Biochemist: What surface does this nanobody cover on its target, a CDI immunity protein domain-containing protein from Morganellaceae? Here are the sequences, each numbered sequentially.

Target: MSDQHINWLKNIEHYLIQNEGRDLYEVLYESLYNNKISFINFLLNASKGYGFSPSEGFGYSLDQDWNIPEDFDYVTFFLGEFESSEITPNQFVMLMQYISDAYINAFPDSKEAAERHMKTLTERYA

Starting nanobody: QVQLQESGGGLVQPGGSLRLSCAASGTGKRVFEMGWYRQAPGKERELVASIFNVINTNYAESVEGRFTISRDNVKNTLYLQMNSLKPEDTAMYYCRDILSGSWGQGTQVTVSS

The two are predicted to dock like this:
Amino acid sequence: MSDQHINWLKNIEHYLIQNEGRDLYEVLYESLYNNKISFINFLLNASKGYGFSPSEGFGYSLDQDWNIPEDFDYVTFFLGEFESSEITPNQFVMLMQYISDAYINAFPDSKEAAERHMKTLTERYA
Amino acid sequence: QVQLQESGGGLVQPGGSLRLSCAASGTGKRVFEMGWYRQAPGKERELVASIFNVINTNYAESVEGRFTISRDNVKNTLYLQMNSLKPEDTAMYYCRDILSGSWGQGTQVTVSS
């Protein structure tokens, strides 16, 4: 099971909820708990501007998910068939840094990869 | 208003290939999940393939390895490449925009000798 591999994320749920990260937490939790993607690949894809959908009608979009990526202005979360929330790209990067730090604490062997992808993500939305 | 127009269907021999296209308009700036569905006579409409982006796709087991879904965001066009077609793939194929719930009018694919 994935319970031991997800507790690090559950431990930061409160912080994420308090900092505009509720929908990001839900997308990431569903993605990891159901083994749809690893955190490292989730972060890698985000660094390339790709969001993720762990199930139909549920997920989030980054700039490469837009018809015209240059028009991208907000990170958008979808719950069911509705837009749930939006956060700024800067806020998204801050949340992903916090999540990545928690992940590295739980899985230190992944530090180099997580830091590399976070650097790329930070530069993307600078 | 989301509008979806499918094309590319036709008659093909078993083992053949077809490429379906779905031109979309009115979907807004953010494209959410889109999909191809099919309906054979006397059966319910079923998901064939869906795509959120290049790293997030789903396929029905019956078509995995033979069909490839893709999307061109600039042209706002969804594609379905269908290879190694079988008589069982005969159906009306529909494009769907998941966020709006909109359907196209469909394009017929017929696989027969």
């Amino acid at each position: 099971m994935s319970d031991q591999h997800i507790n690090w994320l559950k431990n930061i749920e409160h912080y994420l909820i308090q900092n505009e990260g509720r929908d990001l937490y839900e997308v990431l939790y569903e993605s990891l708990y159901n083994n749809k993607i690893s955190f490292i690949n989730f972060l890698l894809n985000a660094s390339k501007g790709y969001g993720f959908s762990p199930s139909e009608g549920f997920g989030y979009s980054l700039d490469q998910d837009w018809n015209i990526p240059e028009d991208f202005d907000y990170v958008t979360f979808f719950l069911g068939e509705f837009e749930s929330s939006e956060i700024t790209p800067n806020q998204f990067v801050m949340l992903m840094q916090y999540i990545s730090d928690a992940y590295i604490n739980a899985f230190p062997d992944s530090k180099e990869a997580a830091e590399r992808h976070m650097k790329t993500l930070t530069e993307r939305y600078a | 208003q989301v509008q979806l127009q499918e094309s590319g269907g036709g008659l093909v021999q078993p083992g053949g290939s077809l490429r379906l296209s779905c031109a979309a308009s009115g979907t807004g700036k953010r494209v959410f999940e889109m999909g191809w569905y099919r309906q054979a006579p006397g059966k319910e409409r079923e998901l064939v393939a869906s795509i959120f982006n290049v790293i997030n796709t789903n396929y029905a087991e019956s078509v995995e390895g033979r069909f490839t879904i893709s999307r061109d965001n600039v042209k706002n066009t969804l594609y379905l490449q269908m290879n190694s077609l079988k008589p069982e793939d005969t159906a009306m194929y529909y494009c769907r925009d998941i966020l709006s719930g909109s359907w196209g009018q469909g394009t017929q694919v017929t696989v027969s000798s």

Structural biologist: Mostly loops and strands. CDR1 lies along target D65, W66 and N67, CDR2 covers target Y50 through S53, and CDR3 reaches target E56 and F78. All structures and effects on binding here are a model's plausible guesses, not measurements.

Biochemist: The first round makes the substitution R30K in CDR1. What happens?

Structural biologist: It is predicted to be tolerated, with no real change, so the starting design remains the parent, our best so far. Lysine still rests on target W66 and pairs with E86, but loses T76 and the E83 salt bridge. Either long, positive side chain apparently serves.

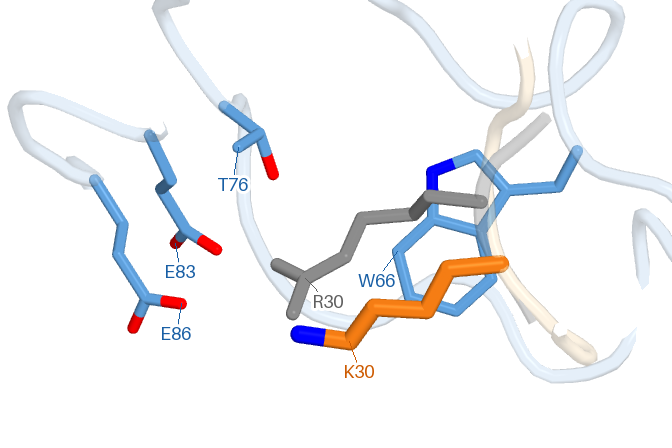
R30K near target W66, T76, E83 and E86, with the old side chain gray, the new one orange and target residues blue. Dashes in these pictures mark polar contacts in a single prediction; some don't hold up in repeat predictions, and the text doesn't count them.

Biochemist: What about E33Y, also in CDR1?

Structural biologist: That is predicted to be damaging. The glutamate only grazes target S53 and S55 through G57. Tyrosine may be too bulky there, but the variant has no reliable pose to inspect.

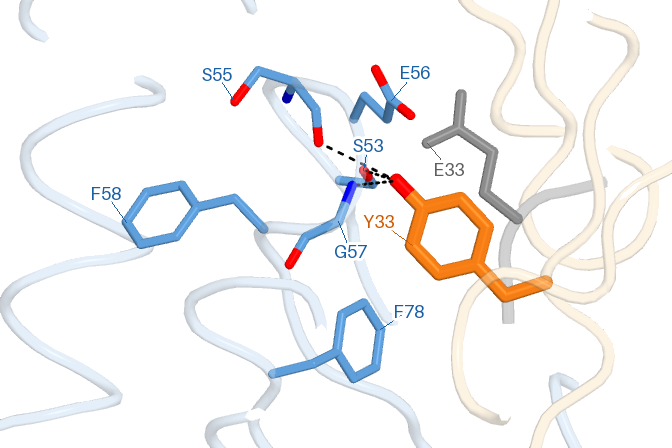
E33Y beside target S53, E56, G57 and F78.

Biochemist: And N53D+N56Y in CDR2?

Structural biologist: The pair is predicted to be severely damaging. Binder N53 hydrogen-bonds to target D65 and the G51 backbone, and binder N56 to the target S53 backbone. Aspartate might repel D65, but the pose is uncertain and neither substitution can be singled out.

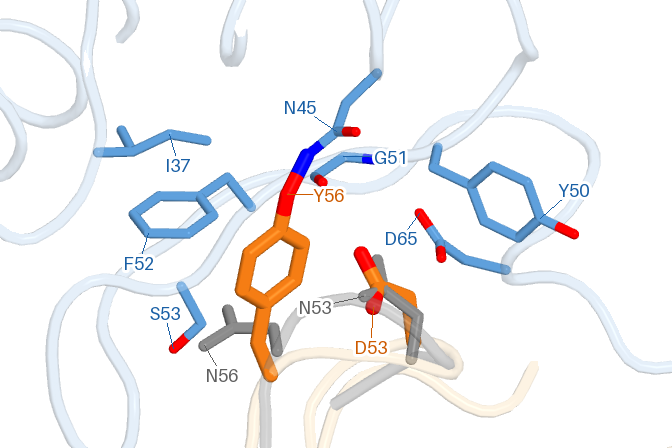
N53D+N56Y near target Y50, G51, F52, S53 and D65.

Biochemist: How does K29T+N53L fare?

Structural biologist: Also predicted to be very damaging, with no dependable pose. Binder K29 lies on target W66, which threonine might not reach, and leucine cannot make N53's side-chain hydrogen bonds. Either could matter.

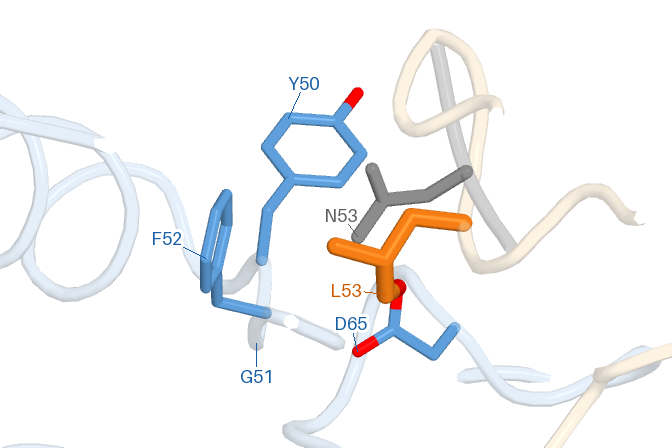
N53L beside target Y50, G51, F52 and D65.

Biochemist: What of F32I+N53Q?

Structural biologist: The prediction is damaging. Binder F32 lies against target G57 and F78. Isoleucine removes its ring, while glutamine extends the amide at binder 53, perhaps too far. With the placement unclear, the cause stays open.

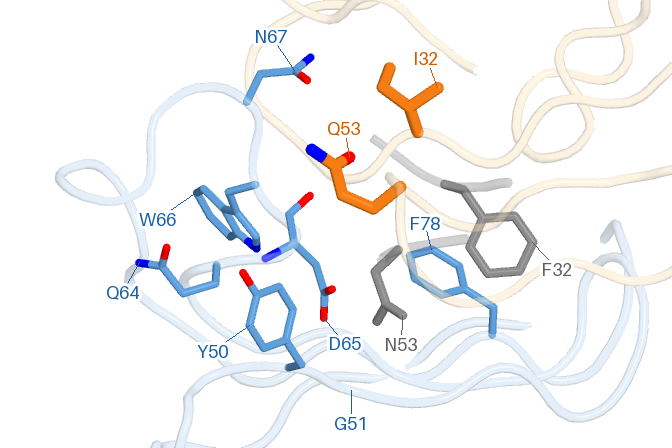
F32I+N53Q near target Y50, G51, D65 and F78.

Biochemist: Next is G28L+R30K.

Structural biologist: This is predicted to be advantageous and becomes the parent. The pose shifts: binder K30 takes over from K29 in backbone bonding with target N67, and binder V31 and F52 both gain contact with target S61. Since R30K alone was neutral, G28L or the combination is implicated. Leucine only brushes target N67, so it may act by restricting a loop that glycine left flexible.

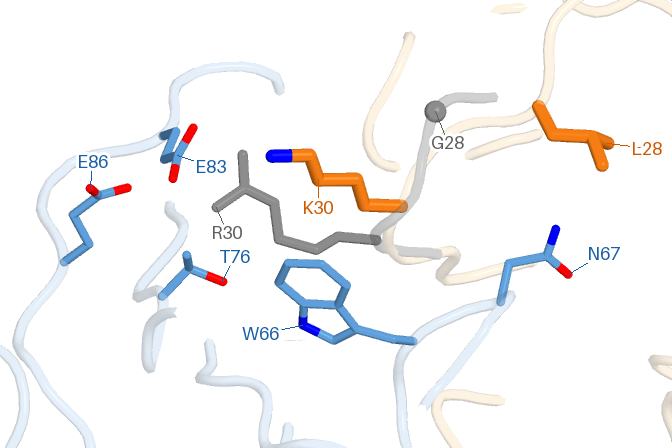
G28L+R30K near target W66, N67, E83 and E86.

Biochemist: What does N56D do on that parent?

Structural biologist: It is predicted to be highly damaging. The asparagine sits on target F52 and S53, bonding to the latter's backbone. No trustworthy pose emerges, but aspartate has a similar shape, so its charge or missing hydrogen-bond donor is the likely problem.

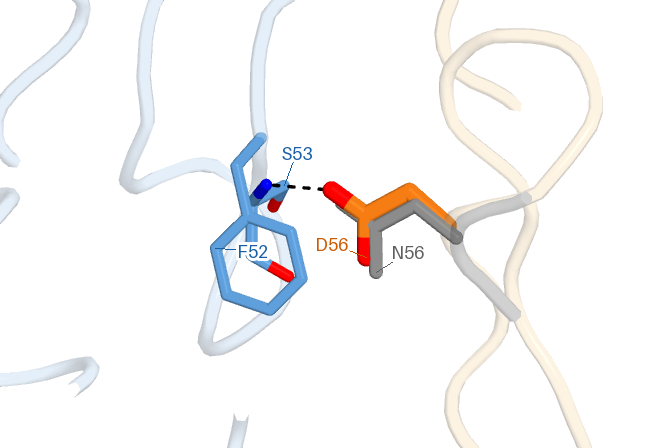
N56D beside target F52 and S53.

Biochemist: And F52H+V54P, both in CDR2?

Structural biologist: Predicted to be advantageous, so both carry forward. Binder H52 keeps most of the phenylalanine's packing and adds hydrogen bonds to target D65 and the Y60 backbone. Binder P54 touches target Y50 more lightly than valine did, but may stiffen the loop. Their contributions cannot be separated.

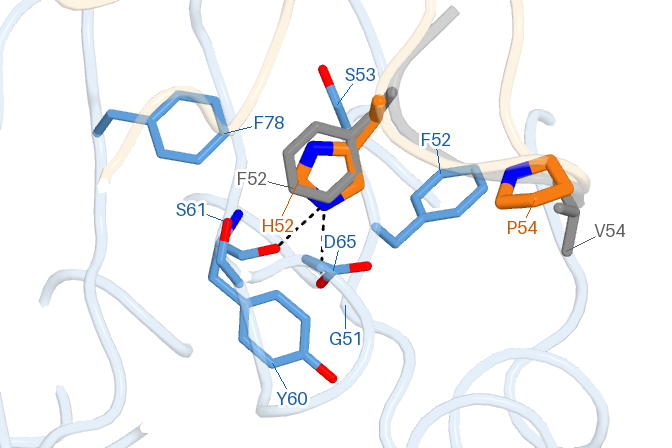
F52H+V54P near target F52, S53, Y60, S61, D65 and F78.

Biochemist: Back in CDR1, how about K29Y?

Structural biologist: It joins the parent, as it is predicted to be advantageous. The lysine lies against target W66, whereas the tyrosine bonds to target N67 through its backbone. The ring has no evident partner, so the contacts don't really explain the gain.

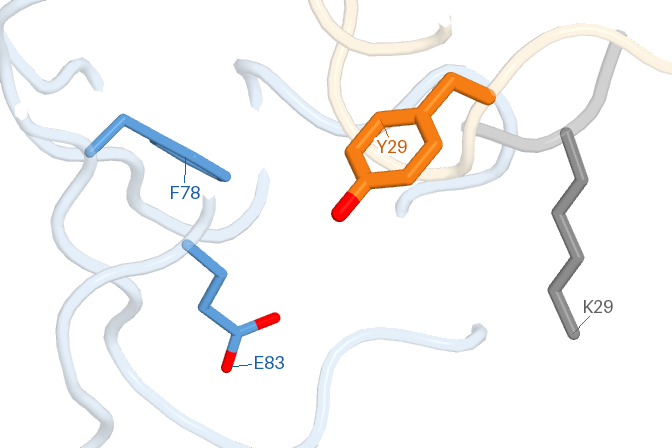
K29Y with target F78 and E83, the earlier binder laid onto the variant's pose.

Biochemist: What if K30R restores the arginine?

Structural biologist: That is predicted to be tolerated, making little difference, and lysine stays. Both residues contact target W66, N67 and E86. Arginine adds a salt bridge to target E83 without apparent benefit.

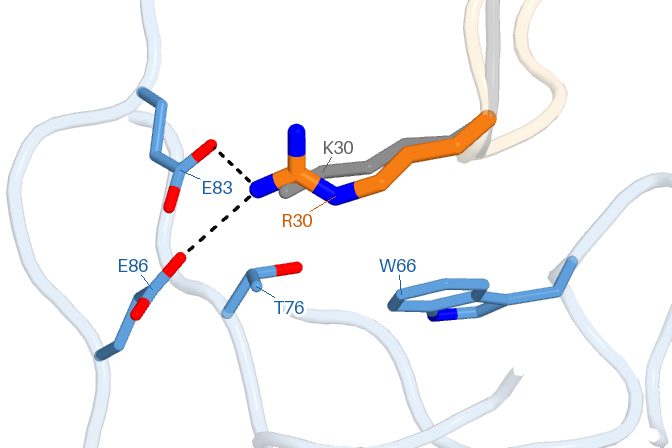
K30R near target W66, T76, E83 and E86.

Biochemist: Then K30Y+P54A?

Structural biologist: Together they are predicted to be badly damaging. Tyrosine removes the charge that pairs with target E86, and alanine removes the proline ring, which in this parent rests on target Y50. The variant cannot be placed reliably, and either loss could be responsible.

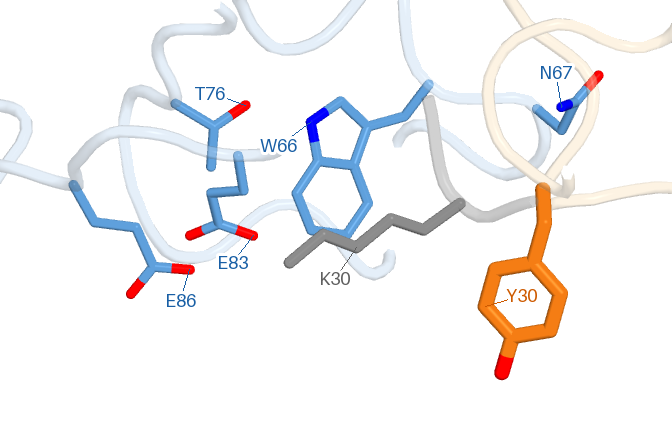
K30Y near target W66, N67, E83 and E86, the variant laid onto the parent's pose.

Biochemist: What comes of F32R+N58E?

Structural biologist: The prediction is strongly damaging. Binder R32 adds hydrogen bonds to target W66 and N67, and binder E58 trades a bond to the target S53 backbone for a salt bridge with target K36. However, binder H52 loses target D65, and framework R71 loses its bond to target N67. The new contacts may cost more than they bring.

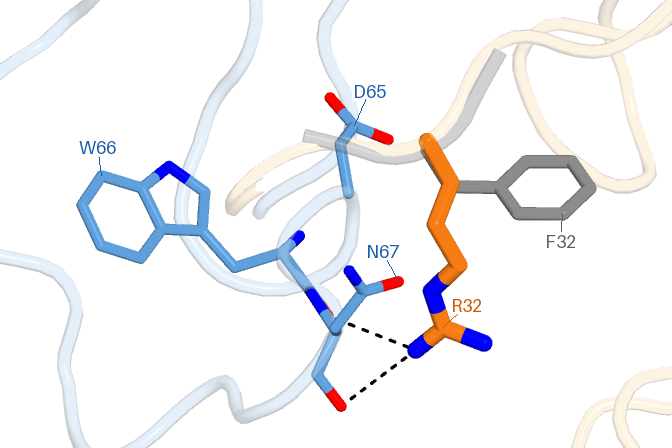
F32R beside target D65, W66 and N67.

Biochemist: And K30R+E33W?

Structural biologist: This is predicted to be very damaging. K30R alone was neutral on this parent, which points to the tryptophan. It replaces binder E33's hydrogen bonds to target S53 and G57 with broad packing that reaches target F78. Meanwhile binder H52 loses its bond to target D65, and P54 leaves target Y50, suggesting that the large ring displaces CDR2.

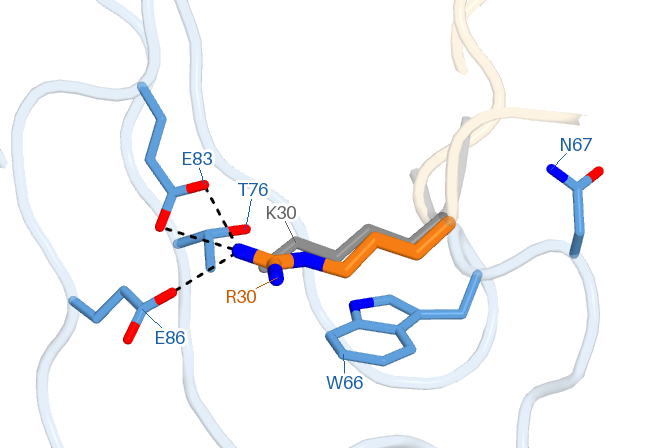
K30R near target W66, N67, E83 and E86.

Biochemist: How does N56L do?

Structural biologist: It is predicted to be severely damaging. Leucine still sits on target F52 and S53, but the bond to the S53 backbone disappears, as does binder N53's bond to target G51. Taken with N56D, this suggests that the site needs the neutral amide.

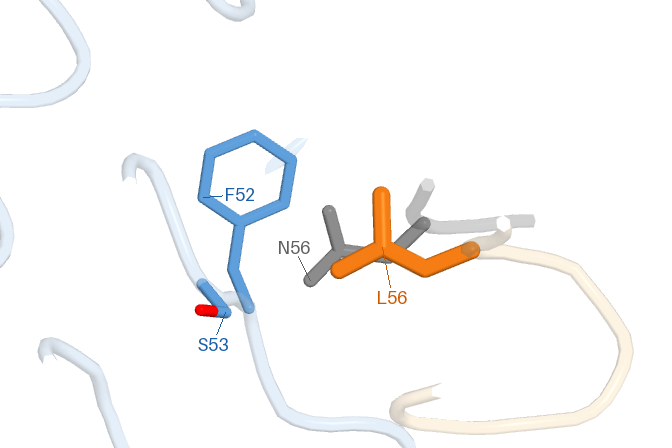
N56L beside target F52 and S53.

Biochemist: What about Y29Q+E33H+I55V?

Structural biologist: The combination is predicted to be advantageous and becomes the parent. Binder Q29 keeps the backbone bond to target N67. Binder H33 loses target S53 but retains the bond to the G57 backbone and reaches F78, perhaps fitting where larger rings do not. Binder V55 keeps target Y50 and gives up N45, while binder K30 loses its salt bridge to target E86. No single substitution can take the credit.

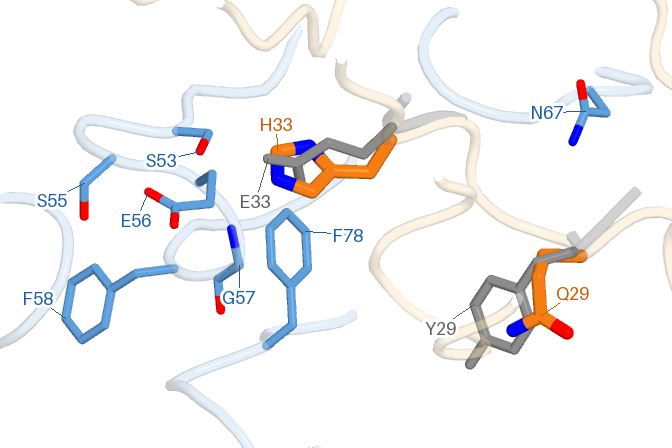
Y29Q+E33H near target S53, G57, N67 and F78.

Biochemist: And S50A in CDR2?

Structural biologist: It is predicted to be tolerated, with essentially no effect, so serine stays. Alanine sits against target E56, which serine only skims, and that small contact seems unimportant.

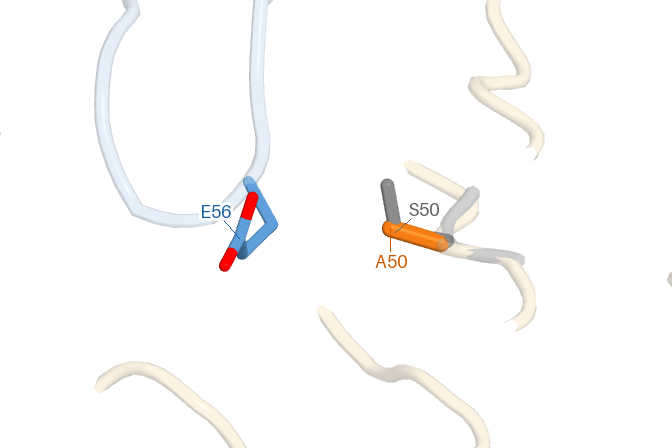
S50A beside target E56.

Biochemist: Which design is best overall?

Structural biologist: The one carrying G28L+K29Q+R30K+E33H+F52H+V54P+I55V relative to the start. It is predicted to be far better than that design, and its interface is modelled with confidence.

Final nanobody: QVQLQESGGGLVQPGGSLRLSCAASGTLQKVFHMGWYRQAPGKERELVASIHNPVNTNYAESVEGRFTISRDNVKNTLYLQMNSLKPEDTAMYYCRDILSGSWGQGTQVTVSS

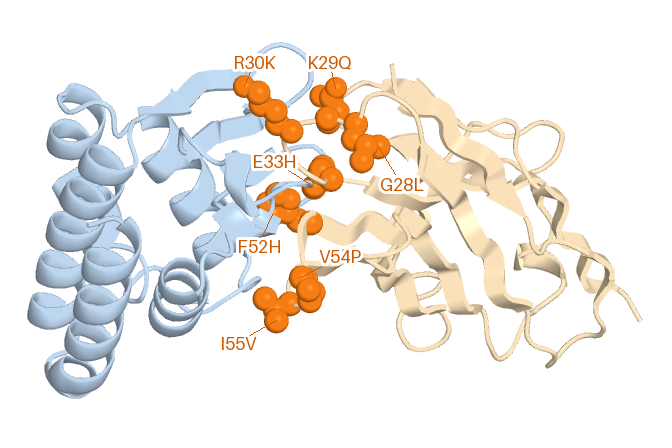
The final complex, with the target pale blue, the binder pale orange and side chains that differ from the start as orange spheres.

Biochemist: So what does this target want from a binder?

Structural biologist: The predictions favor a CDR2 that combines packing with hydrogen bonds. The clearest case is asparagine at binder 56, against target F52 and S53. They also favor histidine at binder 52 and asparagine at 53, both bonding to target D65, with proline at 54 on target Y50, though these positions only changed in combinations.

In CDR1, they favor backbone bonds to target D65 and N67, leucine at binder 28, and lysine or arginine at 30 over target W66, where the salt bridges look dispensable. The best design keeps phenylalanine at binder 32 and has histidine at 33, beside target G57 and F78. Its CDR3 residues I98 and L99 cover target E56 and F78, but remain untested.

The predictions argue against aspartate or leucine at binder 56, tyrosine or tryptophan at 33, and new contacts gained at the expense of CDR2's hydrogen bonds.